# Side-chain choices in a nanobody against a UPF0235 protein

The target is UPF0235 protein DCX07_04440 from Planctomycetota: MRQQAGGVVVAVKAVPGASRDRVVGVLGDCLKIATSTAAEKGKANRALAAALADVLGVSPKSVELVSGPTSPRKEFLVTGLSADEARRRLTEA

The starting nanobody, numbered sequentially along its chain, is: EVQLLESGGGLVQPGGSLRLSCAASGFTVGYRYMSWVRQAPGKGPEWVSGIKRFKDTTYYADSVQGRFTISRDNSKNTLYLQMNSLRAEDTAVYYCARSLVLGPYPPTDIDDFYSRGQGTLVTVSS

Co-folded model of the target and the binder:
């Protein structure tokens, strides 16, 4: 995770085919989320943003996709948390 | 490693009360959907109550609504179930459970819980 423009950039790896959105784990600085949303472009990205917001306990409005709109590895800018607090919530989830 | 340790079970008369505790380690209870699940003798597991991550919003199965209260103490990393007005049908092994499922509602499907402890036996008998 890295600081950027008053927020934290969090890497997320999407794992499709889940029956419910759920945390799979963290590898390095990358959060893995299994998704129930089909690999349809914008819907999958919004679902991942909402899932990341849920994991971190922030508003969905605080999470913005900044890299990888068509990649299984994406980066989201999260505002309202420090890098240390975000890391703690991810690893203690 | 994730560990959950339930305690507080015992034998109690109908109409009585018990408070169950679940000491957690390896994760923060406030960061997870936490639930109590019970399994009566000869029956499948049944979701009882849940509490939302980061907030104190609570949910209850119809069978316990108004009698049971789920709560947590984040400073002790502990989940509680206050059980009042106990009935014979509340006899079960009670498990503390956590879920990795994301979304606005606590999951109520037993298959959505990845960790639970060994359980604590509650017997309600005359």
């Amino acid at each position: 995770m890295r600081q950027q423009a008053g927020g934290v950039v969090v890497a997320v790896k999407a794992v499709p085919g889940a029956s419910r959105d759920r945390v799979v784990g963290v590898l390095g600085d990358c959060l893995k989320i299994a998704t129930s949303t089909a690999a349809e472009k914008g819907k999958a990205n919004r679902a991942l943003a909402a899932a990341l917001a849920d994991v971190l306990g922030v508003s969905p409005k605080s999470v913005e996709l900044v890299s990888g709109p068509t990649s299984p590895r994406k980066e989201f800018l999260v505002t309202g948390l420090s890098a240390d607090e975000a890391r703690r919530r991810l690893t203690e989830a | 490693e994730v560990q959950l340790l339930e305690s507080g079970g015992g034998l109690v008369q109908p109409g009585g009360s018990l408070r169950l505790s679940c000491a957690a380690s390896g994760f923060t209870v406030g960061y997870r959907y936490m639930s109590w699940v019970r399994q009566a003798p000869g029956k499948g597991p049944e979701w009882v109550s849940g509490i939302k991550r980061f907030k104190d919003t609570t949910y209850y199965a119809d069978s316990v609504q108004g009698r049971f209260t789920i709560s947590r103490d984040n400073s002790k990393n502990t989940l509680y179930l206050q059980m009042n007005s106990l009935r014979a049908e509340d006899t079960a092994v009670y498990y503390c459970a956590r879920s990795l499922v994301l979304g606005p509602y606590p999951p109520t499907d037993i298959d959505d819980f990845y960790s639970r402890g060994q359980g604590t036996l509650v017997t309600v008998s005359s």

All structures and binding outcomes described here are computed, and none comes from an assay.

## CDR1 and CDR2 at the target's helices and C-terminus

The first candidate changes binder arginine 32 to tyrosine, and predicted binding gets worse. In the parent, meaning the best design so far, Arg32 of CDR1 lies against the target's last residue, Ala93, and hydrogen bonds to its backbone. The variant cannot be placed with confidence, perhaps because a rigid, neutral ring is a poor substitute for a flexible, positive side chain at a chain terminus. Arg32 stays.

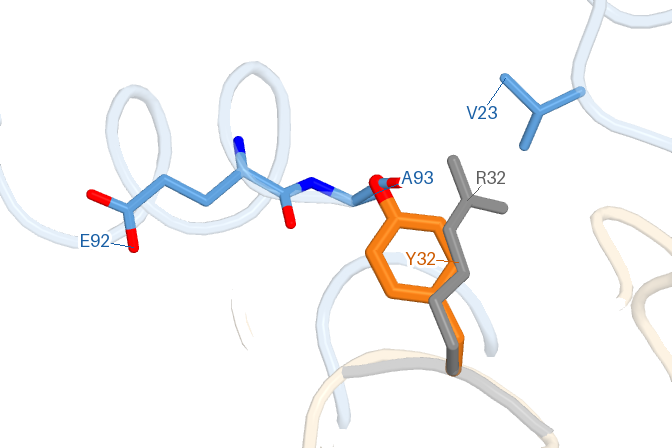
Arginine 32 (gray) to tyrosine (orange), laid onto the parent's pose, with target Val23, Glu92 and Ala93 in blue. Here and below, any dashes link polar atoms that lie close in one sampled model; the text goes by what most predictions agree on, which may be fewer bonds.

Changing binder arginine 32 to tryptophan and aspartate 112 to glutamate reduces predicted binding relative to the parent. The contact with target Ala93 is again at stake, along with a salt bridge from Asp112 in CDR3 to target Arg20. Glutamate keeps the charge but lengthens its reach. No reliable complex emerges, the loss cannot be assigned to either substitution, and both are dropped.

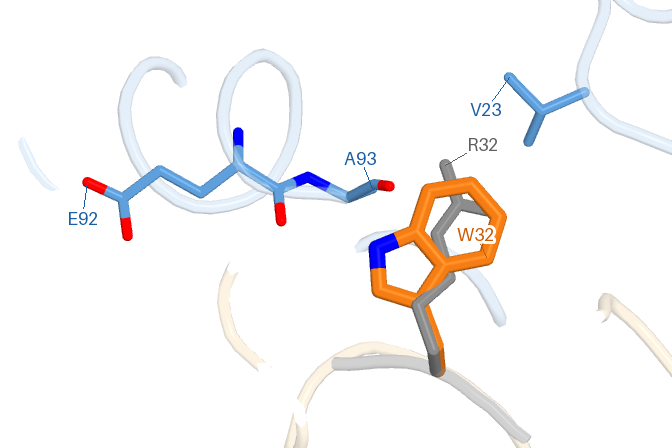
Arginine 32 to tryptophan, overlaid on the parent's pose, with target Val23, Glu92 and Ala93.

Changing binder phenylalanine 54 to glutamine yields a candidate expected to grip the target less firmly. Phe54, in CDR2, rests against target Val55, Leu56, Gly57 and Arg89. The variant's placement is uncertain, but a polar amide probably covers this largely nonpolar patch less well than an aromatic ring. The parent stands.

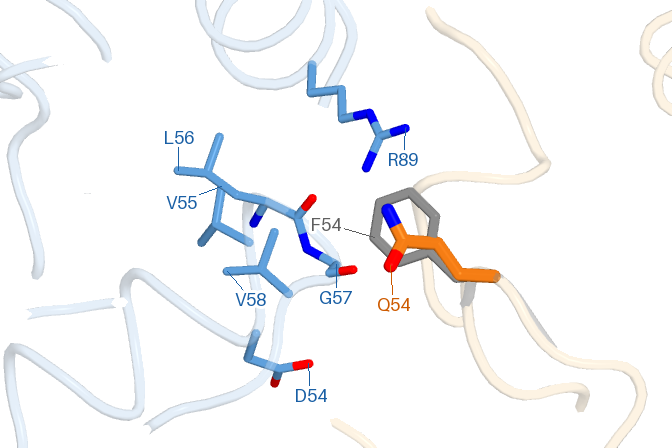
Phenylalanine 54 to glutamine on the parent's pose, with target Val55, Leu56, Gly57 and Arg89.

The candidate with binder arginine 53 to valine and arginine 98 to valine is predicted to lose affinity. In the parent, Arg53 of CDR2 packs against target Asp54 and forms a salt bridge with it, while Arg98 of CDR3 hydrogen bonds to the backbone of target Ala93. A valine side chain can make neither polar interaction. The model finds no dependable arrangement, and the pair is set aside.

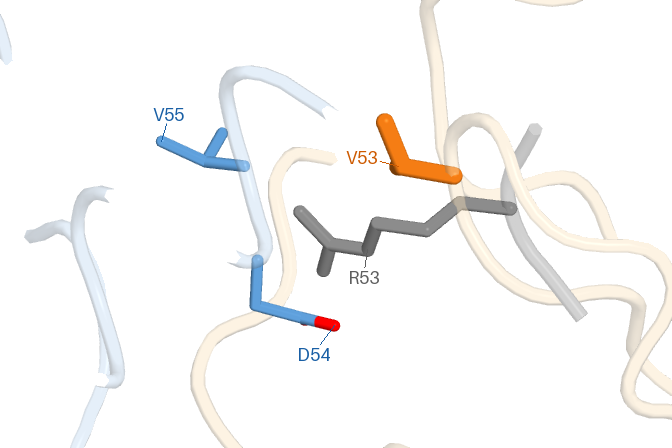
Arginine 53 to valine, with target Asp54 and Val55.

With binder arginine 53 to valine alone, the modelled interface also binds worse. Its geometry is again unresolved, but this substitution is enough to do harm with Arg98 intact, plausibly because target Asp54 loses its charged partner. The separate contribution of binder Arg98 remains unknown, and both arginines stay.

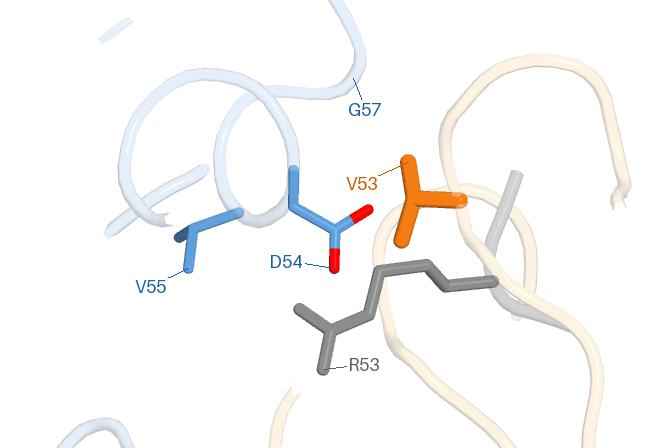
Arginine 53 to valine, with target Asp54, Val55 and Gly57.

## CDR3 along the target's strand

When it comes to binder leucine 102 to valine together with tyrosine 114 to aspartate, predicted binding gets better. Val102 keeps leucine's backbone hydrogen bond with target Asp21 and its packing against Asp21, Ala51 and Asp54, but no longer reaches Arg22, Val23, Ile33 or Val55. Binder Tyr114 leans on target Arg22 and hydrogen bonds to it, whereas Asp114 has no lasting contact.

Elsewhere, binder Arg32 gains a hydrogen bond to the backbone of target Glu92, and binder Thr28 loses its backbone bond there. The backbone of binder Tyr105 gains a bond to target Arg20. These exchanges do not clearly explain the gain, and neither substitution can be credited alone. Both pass into the new parent.

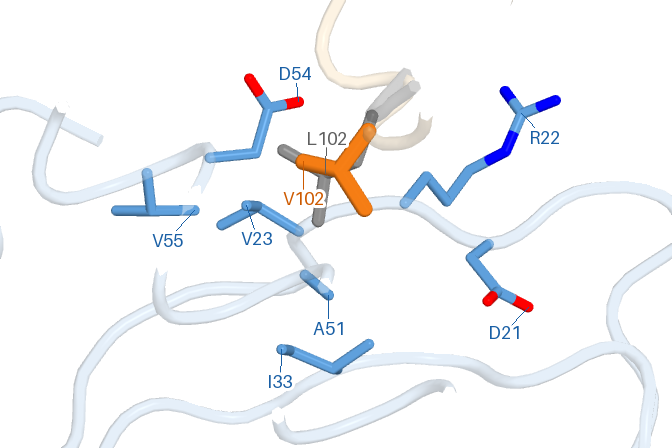
Leucine 102 to valine, with target Asp21, Arg22, Val23, Ile33, Ala51, Asp54 and Val55.

## Aromatic residues around target Arg89

The predicted effect of changing binder tyrosine 31 to lysine is to reduce binding sharply. Tyr31, in CDR1, hydrogen bonds to target Arg88 and lies across Arg89 and Glu92 on a helix. The variant has no trustworthy bound structure. Lysine removes the broad ring and brings positive charge toward the target's arginines, either of which could account for the loss. Tyr31 is kept.

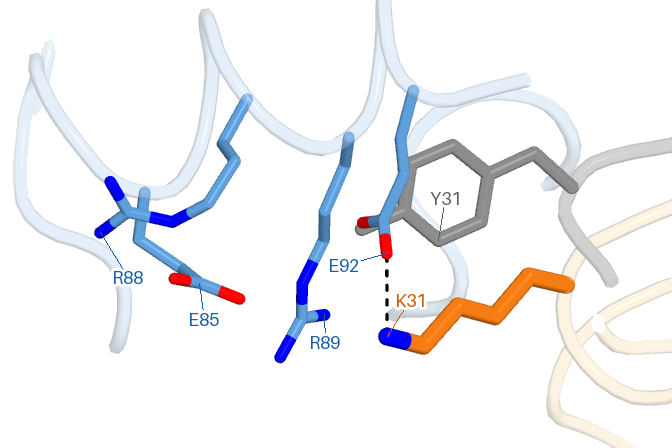
Tyrosine 31 to lysine, with target Glu85, Arg88, Arg89 and Glu92.

Combining binder phenylalanine 54 to serine with glycine 103 to arginine yields a candidate computed to grip far less firmly. Serine is too small to replace the ring on the patch around target Val55. Arginine adds bulk where the backbone of binder Gly103 hydrogen bonds to target Asp54. Either could explain why no convincing complex is found, and neither is carried forward.

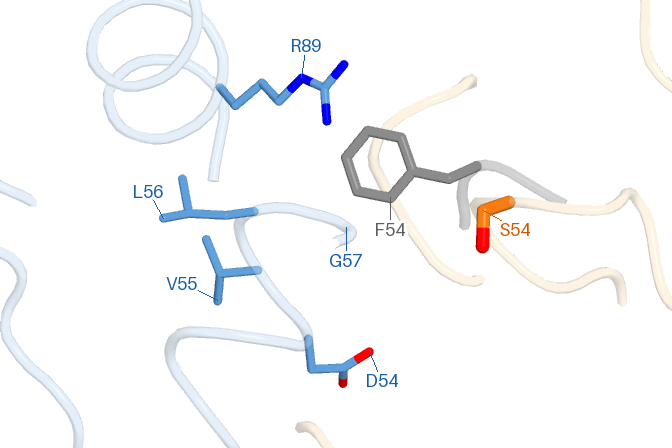
Phenylalanine 54 to serine, superimposed on the parent's pose, with target Asp54, Val55, Leu56, Gly57 and Arg89.

## CDR3 at the target's Arg20 loop

The binder valine 102 to arginine variant is expected to lose a great deal of affinity. Val102 sits between target Asp21 and the helix bearing Ala51 and Asp54. The aspartates might seem to invite a positive charge, yet the variant cannot be positioned reliably. The space probably suits a compact nonpolar group better than a long charged one, so Val102 remains.

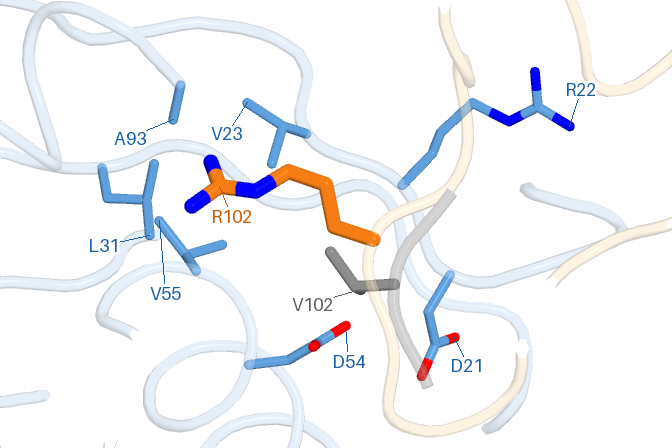
Valine 102 to arginine on the parent's pose, with target residues including Asp21, Val23, Asp54 and Val55.

For binder valine 101 to aspartate, the modelled interface binds worse. Val101 packs against target Arg20 and Arg22, and aspartate gives no well-defined complex despite its complementary charge. Arginine has a hydrocarbon stem as well as a charged tip, and valine may be making use of that nonpolar surface. The parent is unchanged.

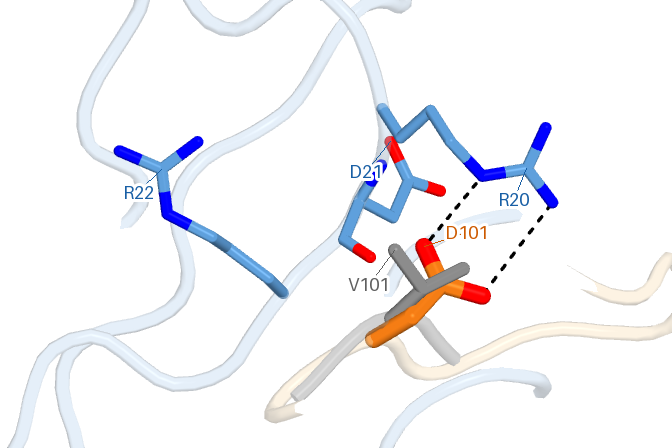
Valine 101 to aspartate, with target Arg20, Asp21 and Arg22.

As for binder tyrosine 105 to arginine, predicted binding gets better. Tyr105 contributes only a backbone hydrogen bond to target Arg20. Arg105 keeps that bond and also packs against Arg20, although this brings like charges close. Arginines can stack against each other, and the added packing may outweigh the repulsion. This candidate becomes the parent.

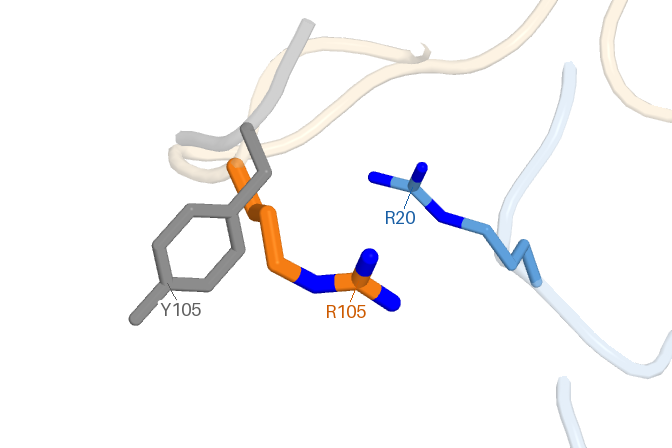
Tyrosine 105 to arginine, beside target Arg20.

## Around target Asp54 and the neighboring strand

What changing binder arginine 53 to threonine does to predicted binding is reduce it. Thr53 hydrogen bonds to the backbone of target Asp54, replacing arginine's salt bridge and packing. Binder Phe54 also loses contact with target Val55, and binder Arg32 its hydrogen bond to target Ala93. As with valine, a short neutral residue seems unable to stand in for Arg53, which stays.

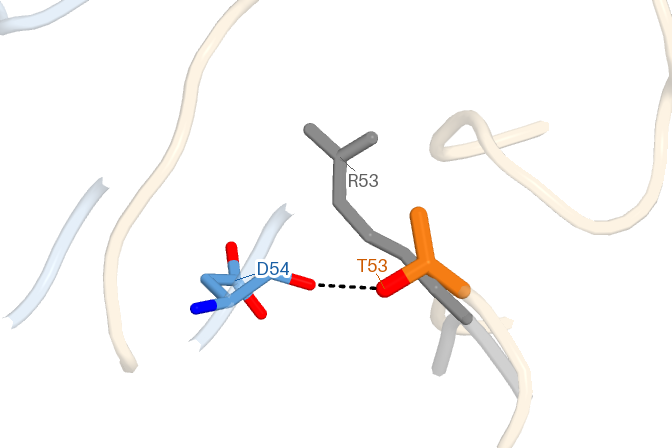
Arginine 53 to threonine, beside target Asp54.

Changing binder valine 101 to tryptophan gives a far weaker predicted grip than the parent's. Valine's packing against target Arg20 and Arg22 gives way to a complex that cannot be modelled with confidence, possibly because the indole is too large. Taken with the aspartate result, this suggests a site for something both small and nonpolar. Val101 is retained.

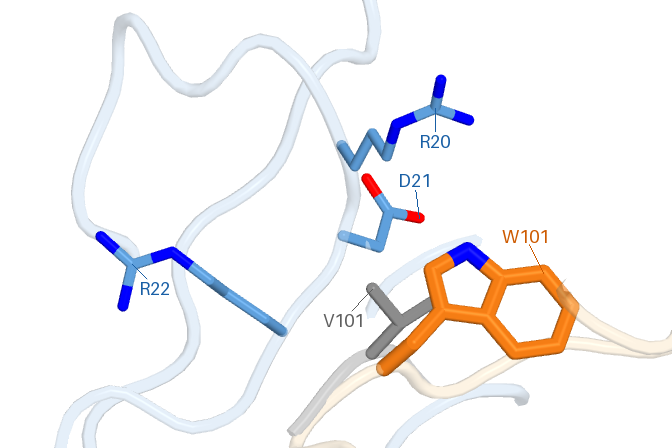
Valine 101 to tryptophan, with target Arg20, Asp21 and Arg22.

The candidate carrying binder phenylalanine 54 to alanine and leucine 100 to proline is predicted to lose much of the parent's affinity. Alanine strips the ring from the target's Val55 patch. Binder Leu100 pairs backbone to backbone with target Val23, and proline, which lacks an amide hydrogen and constrains the chain, could disrupt that pairing. No clear binding mode appears, the effects cannot be separated, and both substitutions are discarded.

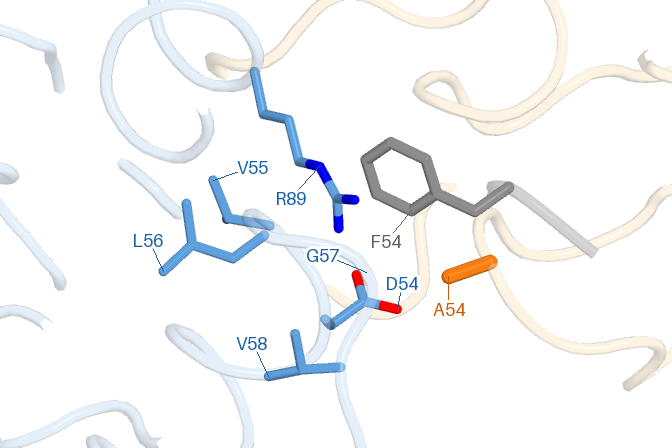
Phenylalanine 54 to alanine, with target residues including Val55, Leu56, Gly57 and Arg89.

For binder glycine 103 to histidine, the computed interface binds far worse. Glycine's backbone hydrogen bonds to target Asp54, while histidine only grazes that residue. Binder Arg105 loses its backbone bond to target Arg20, and new packing of binder Asp112 against Arg20 does not make up the difference. The loop probably relies on glycine's small size or backbone freedom, and Gly103 stays.

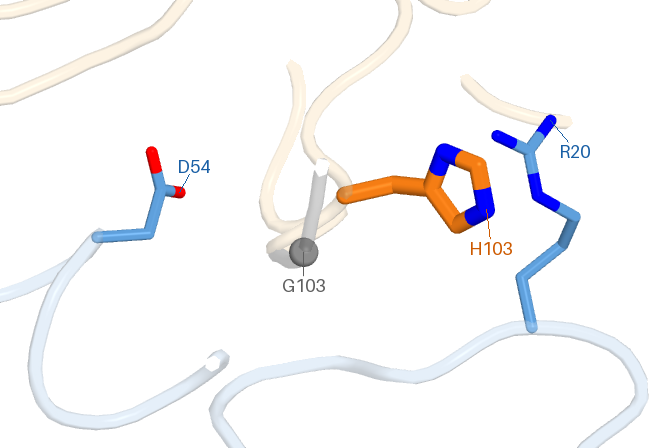
Glycine 103 to histidine, with target Arg20 and Asp54.

When binder phenylalanine 54 changes to aspartate, predicted binding gets much worse. The variant's position is uncertain, but it would put a carboxylate where the ring covers target Val55, Leu56, Gly57 and Arg89. Any attraction to that arginine apparently cannot repay the lost packing and the cost of shedding water. Phe54 is kept.

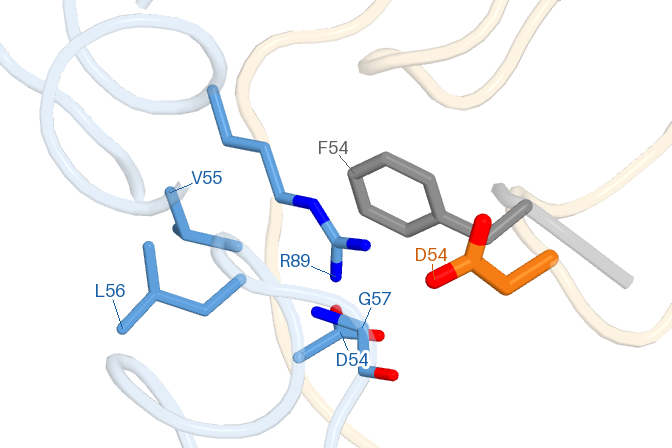
Binder phenylalanine 54 to aspartate, with target Asp54, Val55, Leu56, Gly57 and Arg89.

## CDR3 beside target Arg20 and Arg22

Changing binder aspartate 112 to serine reduces modelled binding relative to the parent. Asp112 forms a salt bridge with target Arg20, whereas Ser112 makes no persistent contact. Binder Asp109 takes over the bridge and binder Arg105 no longer holds its charge near Arg20, but binder Val101 loses its packing against target Arg22. The replacement bridge seems not to compensate for the rearrangement, so Asp112 remains.

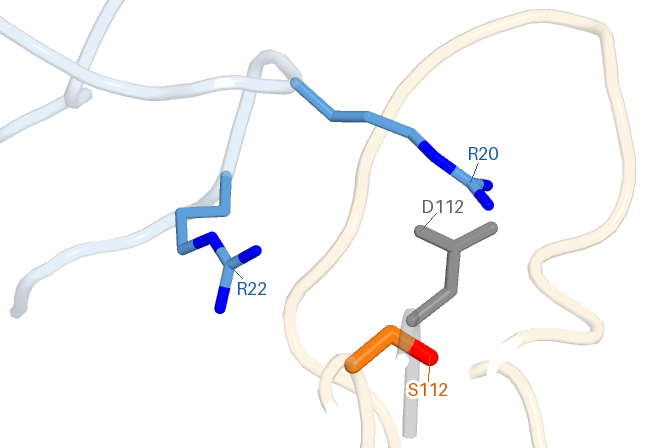
Aspartate 112 to serine, with target Arg20 and Arg22.

Changing binder leucine 100 to asparagine yields a candidate predicted to grip far more firmly. Leu100 offers only its backbone pairing with target Val23. Asn100 preserves this, hydrogen bonds through its side chain to target Arg22 and the Val23 backbone, and packs against Arg22. An amide can both donate and accept hydrogen bonds, which likely suits the edge of this strand. Binder Val102 also gains packing against target Arg22, and the backbone of binder Thr28 a bond to target Glu92. Asn100 is carried forward.

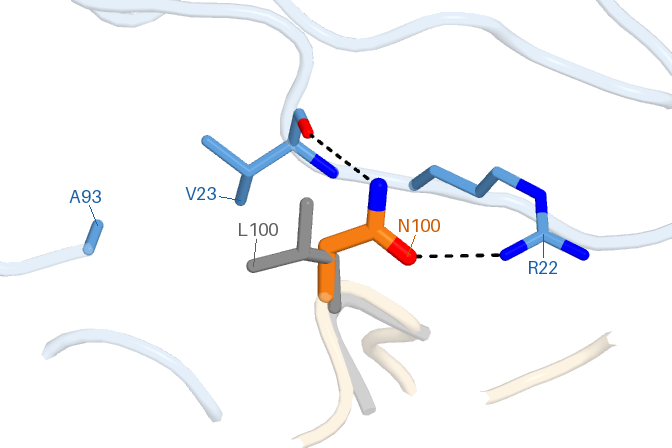
Leucine 100 to asparagine, with target Arg22, Val23 and Ala93.

## The whole interface

The best design combines leucine 100 to asparagine, leucine 102 to valine, tyrosine 105 to arginine and tyrosine 114 to aspartate. It is predicted to bind far better than the starting nanobody, with moderate confidence in the modelled interface.

Its sequence is: EVQLLESGGGLVQPGGSLRLSCAASGFTVGYRYMSWVRQAPGKGPEWVSGIKRFKDTTYYADSVQGRFTISRDNSKNTLYLQMNSLRAEDTAVYYCARSNVVGPRPPTDIDDFDSRGQGTLVTVSS

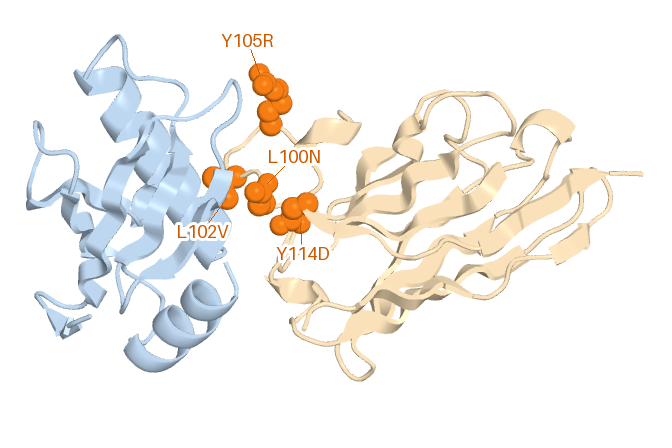
The final complex, with the target pale blue, the binder pale orange and side chains that differ from the start as orange spheres.

The predictions favor a CDR3 that follows target Arg20 through Val23 with backbone hydrogen bonds and compact side chains. On the binder, that means an amide at 100, small nonpolar residues at 101 and 102, and glycine at 103 next to target Asp54. They also favor binder Arg105 packed against target Arg20, and binder Asp112, which bridges to both Arg20 and Arg22 in the final model. The gain from binder Val102 and Asp114 is supported only as a pair.

At the target's helices, the predictions favor a long, positive side chain at binder position 53 to meet target Asp54, and aromatic rings at binder positions 31 and 54 around target Arg89. Arginine is preferred at binder position 32, by the target's C-terminus, where Thr28 also contributes hydrogen bonds.

In the binder, the predictions argue against removing those rings, shortening Arg53 or adding bulk at positions 101 to 103. They also caution against choosing by charge alone: Asp101 and Arg102 look complementary to their target neighbors yet lower predicted binding, while Arg105 raises it beside a like charge.